# Swaps at the interface of a minibinder and a Bacteroidota redoxin

The surface this binder covered was made mostly of loops, with a short stretch of strand and a few helical residues at its edges. It offered hydrophobic side chains to pack against, scattered charges, and exposed backbone available for hydrogen bonding. It belonged to a redoxin domain-containing protein from Bacteroidota.

Target sequence: MIRFTFFLLLALAGCSPAPKKSQQLMLRDIRLSDLNGKPVDVSQYDGKTVLVNFWATWCKPCLQEMPSLASAQSQLKDKPIVFLFASSETLEQITRFKNKQKFEFNYLHLGNMEELNIQALPTTFIFNKTGELEFSEVGFRDWTSAESQQIIAKVLNTL

Starting binder, 84 residues: QDPDGADDVVALGNPDGPGDDGMPDFDTEEELEAFLEKNRRYLEELREQYRNDPERFRRIERAFRYYERKLRRYYRRRQRRRRQ

The predicted pose of the binder on its target:
């Protein structure tokens, strides 16, 4: 039994890095609603880079990176980029957090976290001007760092 | 206590999260093990994604191991209560 499983695992590990071209995650695959429960039509962001930060009110490293996300958003206010902050928590939980803190974020409800295979927070996706995923990362990041600025600038310059 | 480096990432197990006592509940050990296997497959995907950043992967892996231990302790406590 275990010997057959071992052969199978080795074959799978050797065959398949995630293909990027035909199965790439698109911005339209993310189901978002505003804090009144109204669906967000992401086509309004066509022609813009879109950074989606996945977070939760109980996620300590999510909260720890928010000041750097606020600074990055402010520094990029004149660029064609939108920052979205998506949580799968209830509208009440998200609204309470928004009202207790000072960040000027676009807080949205996420309806399909499991379909996106997001199993750790924080997670950040950056989509290019045509809604194609260009960058994804799991874990805390200082979004004002030189490396982070280069990541965002690279996506801004795609297409 | 939280493991070193767990501050960088938290693993999901329930929408209520690990900080609010919303631990997932399973009726059988088979359900628990299937859930943990899903987490291990995701962790293997992240190992490949971060093959050039092994320190980030080690921090993620530690967070998942910590969560797995909490979840197993919670499941075993629930099973003892059900037997009583």
């Amino acid at each position: 039994m275990i010997r057959f499983t071992f052969f199978l695992l080795l074959a799978l590990a050797g065959c398949s890095p995630a293909p990027k071209k035909s199965q790439q995650l698109m911005l339209r695959d993310i189901r978002l609603s505003d804090l009144n429960g109204k669906p967000v039509d992401v086509s309004q962001y066509d022609g813009k880079t879109v950074l989606v930060n996945f977070w939760a009110t109980w996620c300590k490293p999510c909260l720890q990176e928010m000041p750097s996300l606020a600074s990055a958003q402010s520094q990029l206010k004149d660029k064609p980029i939108v920052f979205l902050f998506a949580s799968s928590e209830t509208l009440e939980q998200i609204t309470r957090f928004k009202n207790k803190q000072k960040f000027e974020f676009n807080y949205l409800h996420l309806g399909n976290m499991e379909e996106l295979n997001i199993q750790a927070l924080p997670t950040t996706f950056i989509f290019n001007k045509t809604g194609e995923l260009e960058f994804s990362e799991v874990g805390f990041r200082d979004w004002t760092s030189a490396e982070s600025q280069q990541i965002i600038a690279k996506v801004l310059n795609t297409l | 206590q939280d493991p070193d480096g767990a501050d960088d990432v938290v693993a999901l197990g329930n929408p209520d999260g690990p900080g609010d006592d919303g631990m997932p509940d399973f009726d059988t050990e088979e359900e628990l093990e299937a859930f943990l296997e899903k987490n291990r497959r995701y962790l293997e995907e992240l190992r490949e994604q971060y093959r050039n950043d092994p320190e980030r992967f080690r921090r993620i892996e530690r967070a998942f191991r910590y969560y797995e231990r909490k979840l197993r302790r919670y499941y075993r406590r629930r099973q003892r209560r059900r037997r009583q």

All structures and outcomes here were computed, so statements about binding describe how good an interface looked in prediction, and none was checked by experiment.

At the start, the binder's N-terminal loop ran across the target, with D8, V10 and L12 pairing backbone to backbone with target F140, L121 and Q119, respectively. Two binder helices covered target N117 to A120 and the strand from S136 to V138. Each round made one swap in the best design so far.

## Where the helices meet the target

Round 1 tried R56Y in the binder's second helix. The arginine had rested against target E137 and hydrogen-bonded to the backbone of target V138. The variant was predicted to bind worse and was set aside. It could not be placed reliably on the target, leaving no new contacts to read. A stiff aromatic ring probably could not reach the backbone as the flexible arginine had.

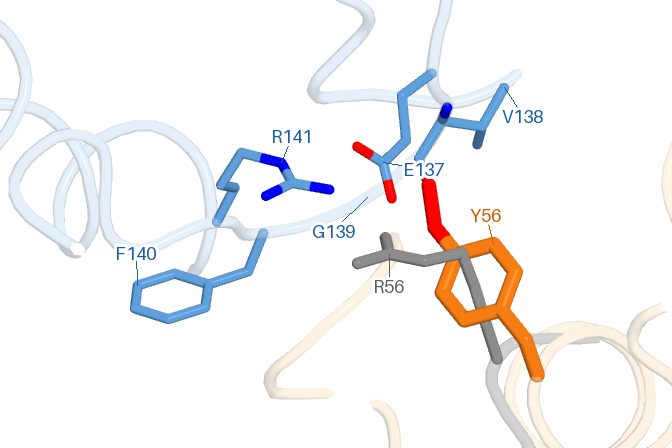
R56Y beside target E137 to R141, with the old side chain in gray, the new one in orange and the target's residues in blue. Only one of the repeated predictions is pictured each time, with dashes for its possible hydrogen bonds; a bond that most other predictions lack is treated as absent in the text.

In round 2, I60N replaced an isoleucine on the same helix that had packed against target V138. By the model, this design was far less likely to bind, and the starting sequence stayed. No dependable arrangement of the complex emerged. Asparagine is close to isoleucine in size, but its amide needs hydrogen-bond partners that a valine side chain cannot supply, which may explain the loss.

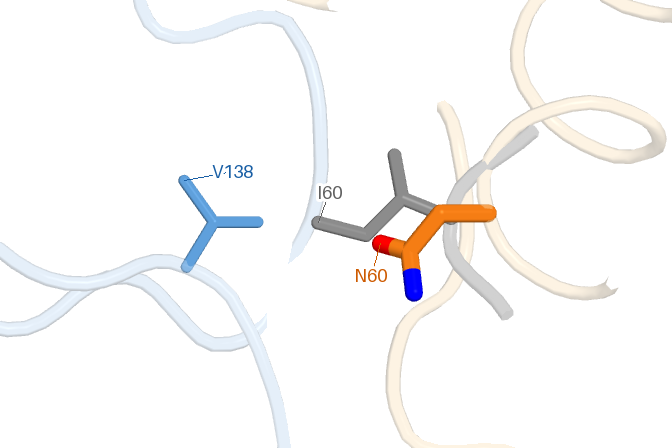
I60N, shown with target V138.

Round 3 made Y42D in the first helix, where the tyrosine had lain against target N117 and Q119. It scored below the starting design and was dropped. The binder's position was again uncertain. Plausibly, a short, charged aspartate could not cover the surface that the ring had, and was costly to pull out of water.

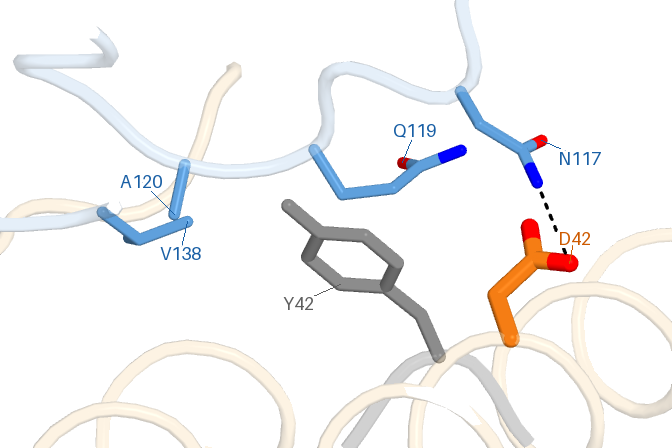
Y42D near target N117, Q119, A120 and V138.

## The loop beside target P61 and Q64

Round 4 introduced D7E at a loop position that had only grazed target P61 and Q64. The swap was predicted to bind better, and it was carried forward. E7 made no persistent contact with the target, while binder D8 lost its packing against target F140 and binder V10 its packing against target L121. The contacts did not explain the gain.

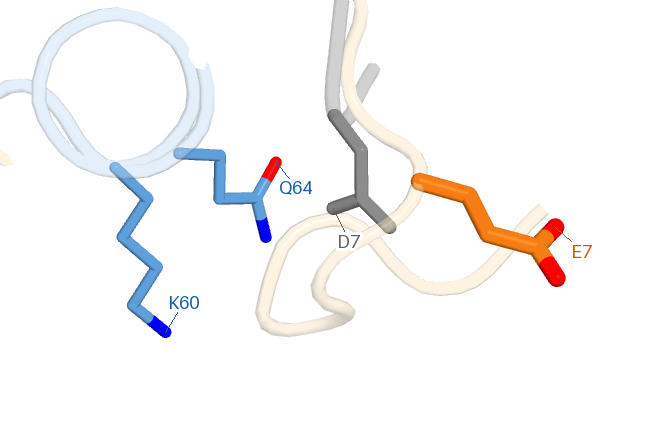
D7E, shown with target K60 and Q64.

## The second helix at target E137 and V138

Round 5 tried I60L. In the design carrying E7, the isoleucine made only glancing contact with target V138. Leucine scored above it, so D7E+I60L became the best design so far. L60 packed against target V138, and contacts appeared elsewhere: binder Y50 hydrogen-bonded to target E137, and binder D8 and L12 packed against target F140 and I118, respectively. Leucine branches farther from the backbone than isoleucine, which may have helped it meet the valine. Taken with I60N, this suggested that the position needed both nonpolar character and a suitable shape.

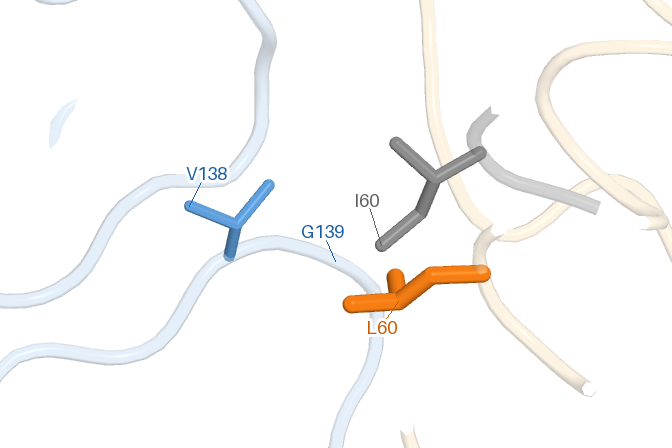
I60L beside target V138 and G139.

Round 6 made R56M. By now the arginine lay against target E137, formed a salt bridge with it and hydrogen-bonded to the backbone of target V138 and F140, although it sat near the like charge of target R141. Predicted binding was far worse, and arginine stayed. Methionine only brushed target E137 and V138. Binder Y50 lost its bond to target E137 and binder L12 its contact with target I118, though binder V10 regained target L121. In this design, the arginine's polar bonds apparently outweighed any repulsion, and a long nonpolar chain could not replace them.

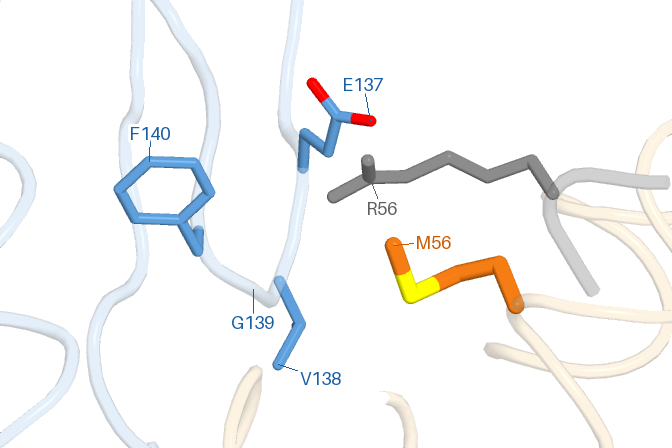
R56M, shown with target E137, V138, G139 and F140.

## The loop over target W58 and M113

Round 7 tested L12M. The leucine sat among target W58, M113, I118, Q119 and L121, its backbone paired with that of Q119. The variant scored about level with the best design so far and was not kept. Methionine held the backbone bond and most of the packing, exchanging target I118 for A120. The patch seemed to accept either nonpolar side chain.

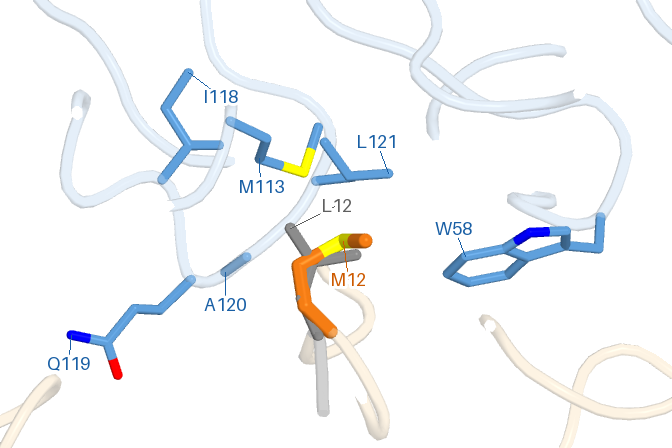
L12M among target W58, M113 and I118 to L121.

## The first helix along the target strand

In round 8, Y50H replaced a tyrosine that had packed against target E137 and hydrogen-bonded both to it and to the backbone of target V138. The model made this design less likely to bind, so tyrosine remained. Histidine kept only a faint contact with target E137. Its shorter side chain probably could not span the gap to the strand with the binder in this position.

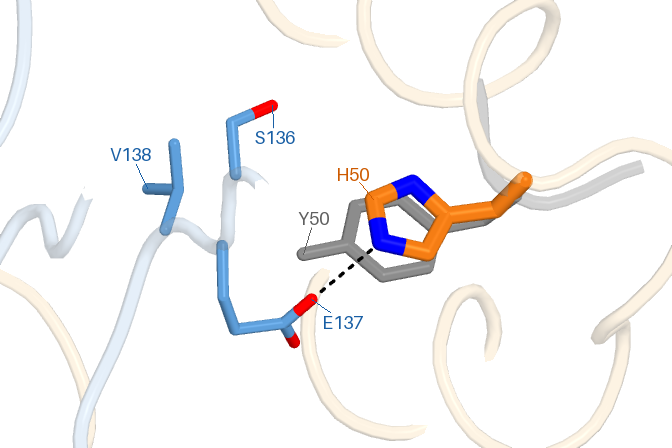
Y50H beside target S136, E137 and V138.

Round 9 made L46M, one turn earlier on the helix, where leucine had packed against target V138. It scored far below the best design so far and was discarded. Methionine hardly met the valine. Binder Y50 lost its bond to target E137 and binder R56 its bond to the backbone of target F140, and added packing by binder V9, V10 and F64 did not compensate. The branched leucine may have seated the helix so that nearby polar groups lined up with their partners.

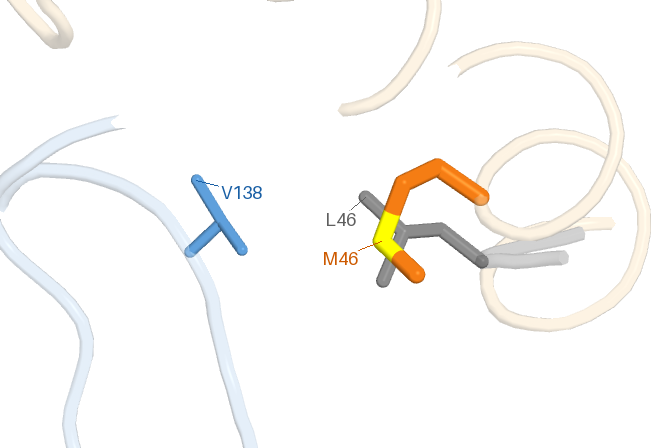
L46M, shown with target V138.

## The loop near target Q119

Round 10 introduced G13Y at a loop glycine that had no lasting contact with the target. The result was more likely to bind, by the model, and D7E+I60L+G13Y became the best design so far. Y13 packed against target M113 and Q119, hydrogen-bonded to target S88 and paired its backbone with that of Q119.

The binder also shifted, and the loop's backbone pairing moved along by one residue: V9, A11 and Y13 now met target F140, L121 and Q119. Binder D8 left target F140 for a salt bridge with target K60 and a hydrogen bond to target Q64, while binder V10 left target W58. Tyrosine offers a broad ring and a polar tip, and it restricts a backbone more than glycine does. The gain probably reflected both this new anchor and the rearrangement around it.

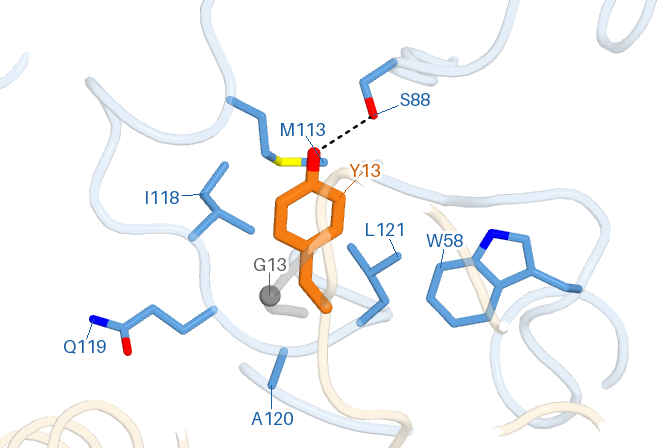
G13Y, with the old binder laid onto the new pose, near target W58, S88, M113 and I118 to L121.

## Polar contacts around target E137

Round 11 applied Y50H to the design carrying Y13. Binder Y50 still lay against target E137 and bonded to it and to the backbone of target V138. This time predicted binding was about unchanged, and the swap was not adopted. Histidine packed against both target residues and kept the backbone bond, while binder Q49 gained a hydrogen bond to target S136. The shift had apparently brought the strand within reach of the smaller ring.

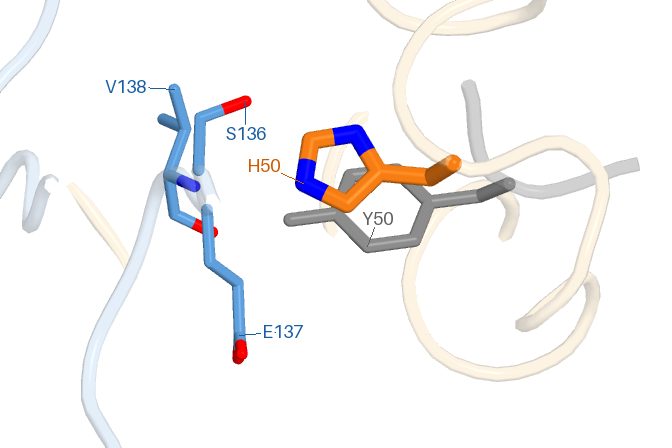
Y50H, shown with target S136 to V138.

Round 12 revisited R56M. The arginine had its packing and salt bridge with target E137, bonded to the backbone of target V138, G139 and F140, and remained close to target R141. By the model, the variant was about as likely to bind, and R56 was retained. Methionine again only skimmed target E137 and V138, so the local contacts did not explain the difference from round 6. Perhaps the rearranged loop had made the complex less dependent on the arginine.

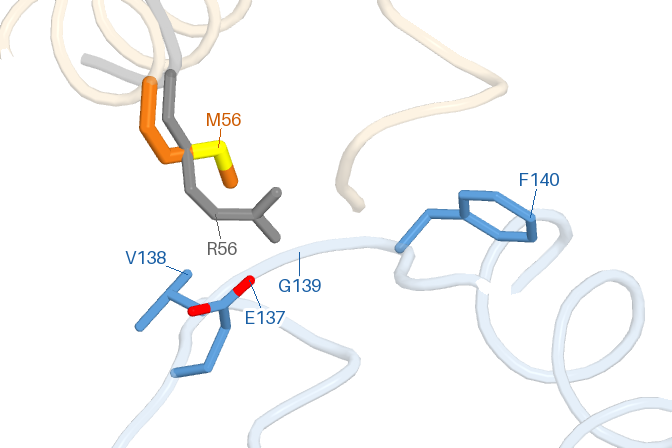
R56M beside target E137 to F140.

## The loop at target K60 and Q64

Round 13 tried D8S, replacing the aspartate that formed a salt bridge with target K60 and a hydrogen bond with target Q64. It scored on a par with the best design so far, which stayed in place. Serine kept the hydrogen bond without the salt bridge, and binder V10 lost its packing against target A120. The charge pair probably contributed little, as is common where water competes for both partners.

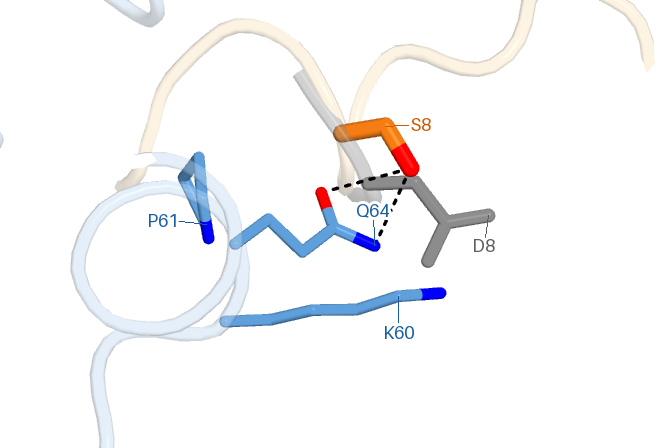
D8S near target K60, P61 and Q64.

In round 14, D8E lengthened the same side chain, starting from the same bonds to target K60 and Q64. The design was predicted to bind about equally well and was not carried forward. Glutamate made only marginal contact with target K60, P61, Q64 and F140. Since both bonds went without a clear penalty, neither seemed essential.

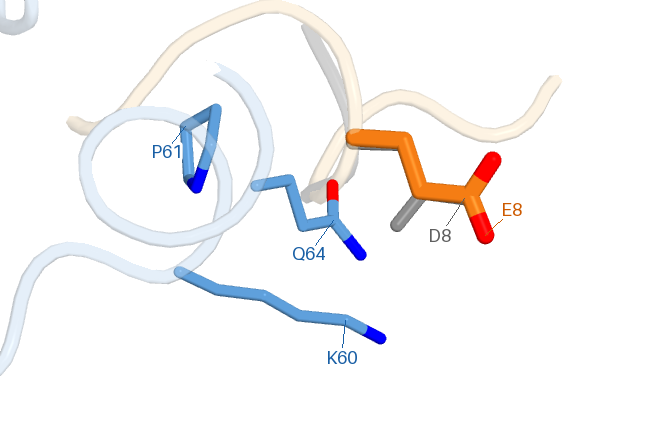
D8E, shown with target K60, P61 and Q64.

## The first helix at target N117 and Q119

Round 15 made N39Q, where the asparagine had just reached target Q119. Predicted binding hardly moved, and asparagine stayed. Glutamine touched the same residue just as lightly, suggesting that an extra methylene added nothing at this edge of the interface.

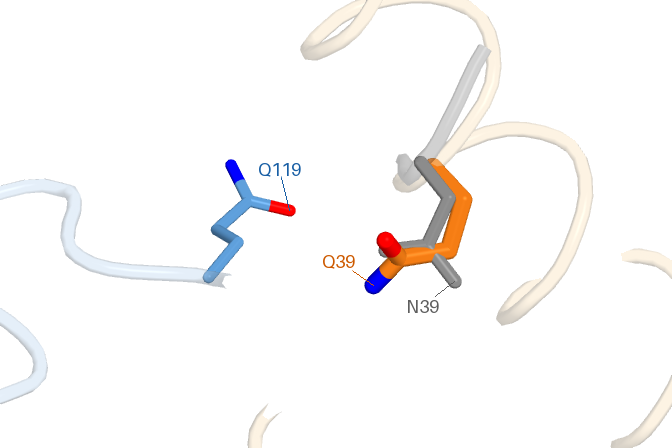
N39Q beside target Q119.

Round 16 tested Y42F, removing the hydroxyl from a ring that rested on target Q119. The two designs scored about alike, so tyrosine was kept. Phenylalanine packed against target N117 and Q119. Alongside Y42D, this pointed to the ring as the useful part, although those swaps were made in different backgrounds.

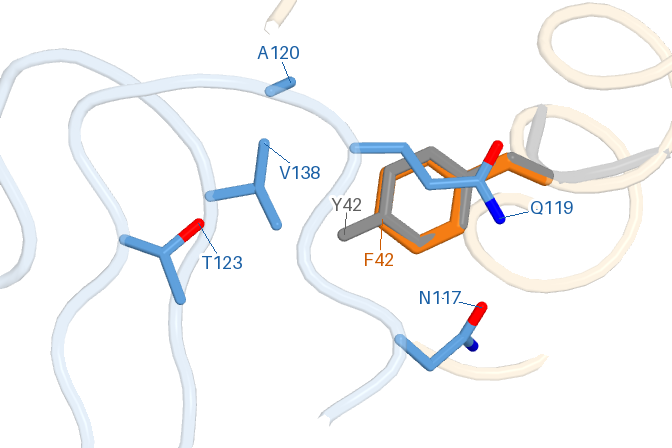
Y42F near target N117, Q119, A120, T123 and V138.

## The loop between target A120 and G139

Round 17 introduced V10Y at a valine that packed against target A120 and G139. The variant was predicted to bind far worse, and valine remained. Tyrosine kept only the contact with target A120. Binder A11 came away from target P61, and binder L60 from target V138. The ring was probably too large for the space and disturbed both the loop and the second helix.

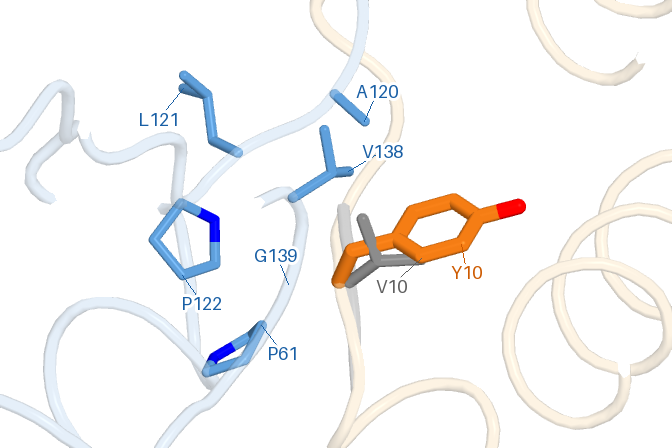
V10Y among target P61, A120, L121, P122, V138 and G139.

## The whole interface

The best design overall was D7E+I60L+G13Y, from round 10, and it was predicted to bind far better than the start.

Final sequence: QDPDGAEDVVALYNPDGPGDDGMPDFDTEEELEAFLEKNRRYLEELREQYRNDPERFRRLERAFRYYERKLRRYYRRRQRRRRQ

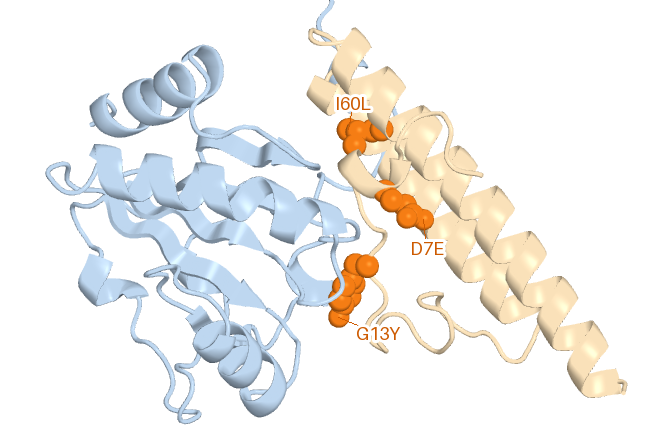
The final complex, with the target in pale blue, the binder in pale orange and the side chains that differ from the start as orange spheres.

The predictions favored a binder loop that paired its backbone with target Q119, L121 and F140. Within that loop they favored a tyrosine at position 13, reaching target S88 and M113, and a compact nonpolar residue at 10. Glutamate was preferred to aspartate at 7 for no visible reason. Binder positions 8 and 39 tolerated the swaps tried, as did 12 before the loop shifted.

On the helices, the predictions favored leucines at binder positions 46 and 60 against target V138, and an aromatic ring at 42 over target Q119. Tyrosine at 50 and arginine at 56, bonding to target E137 and the neighboring backbone, were the safest choices, though they mattered less once Y13 was present. The changes to avoid, by the model, were a bulky ring at 10, a short acid at 42, methionine at 46, a polar amide at 60 and, in designs without Y13, histidine at 50 or the loss of arginine at 56.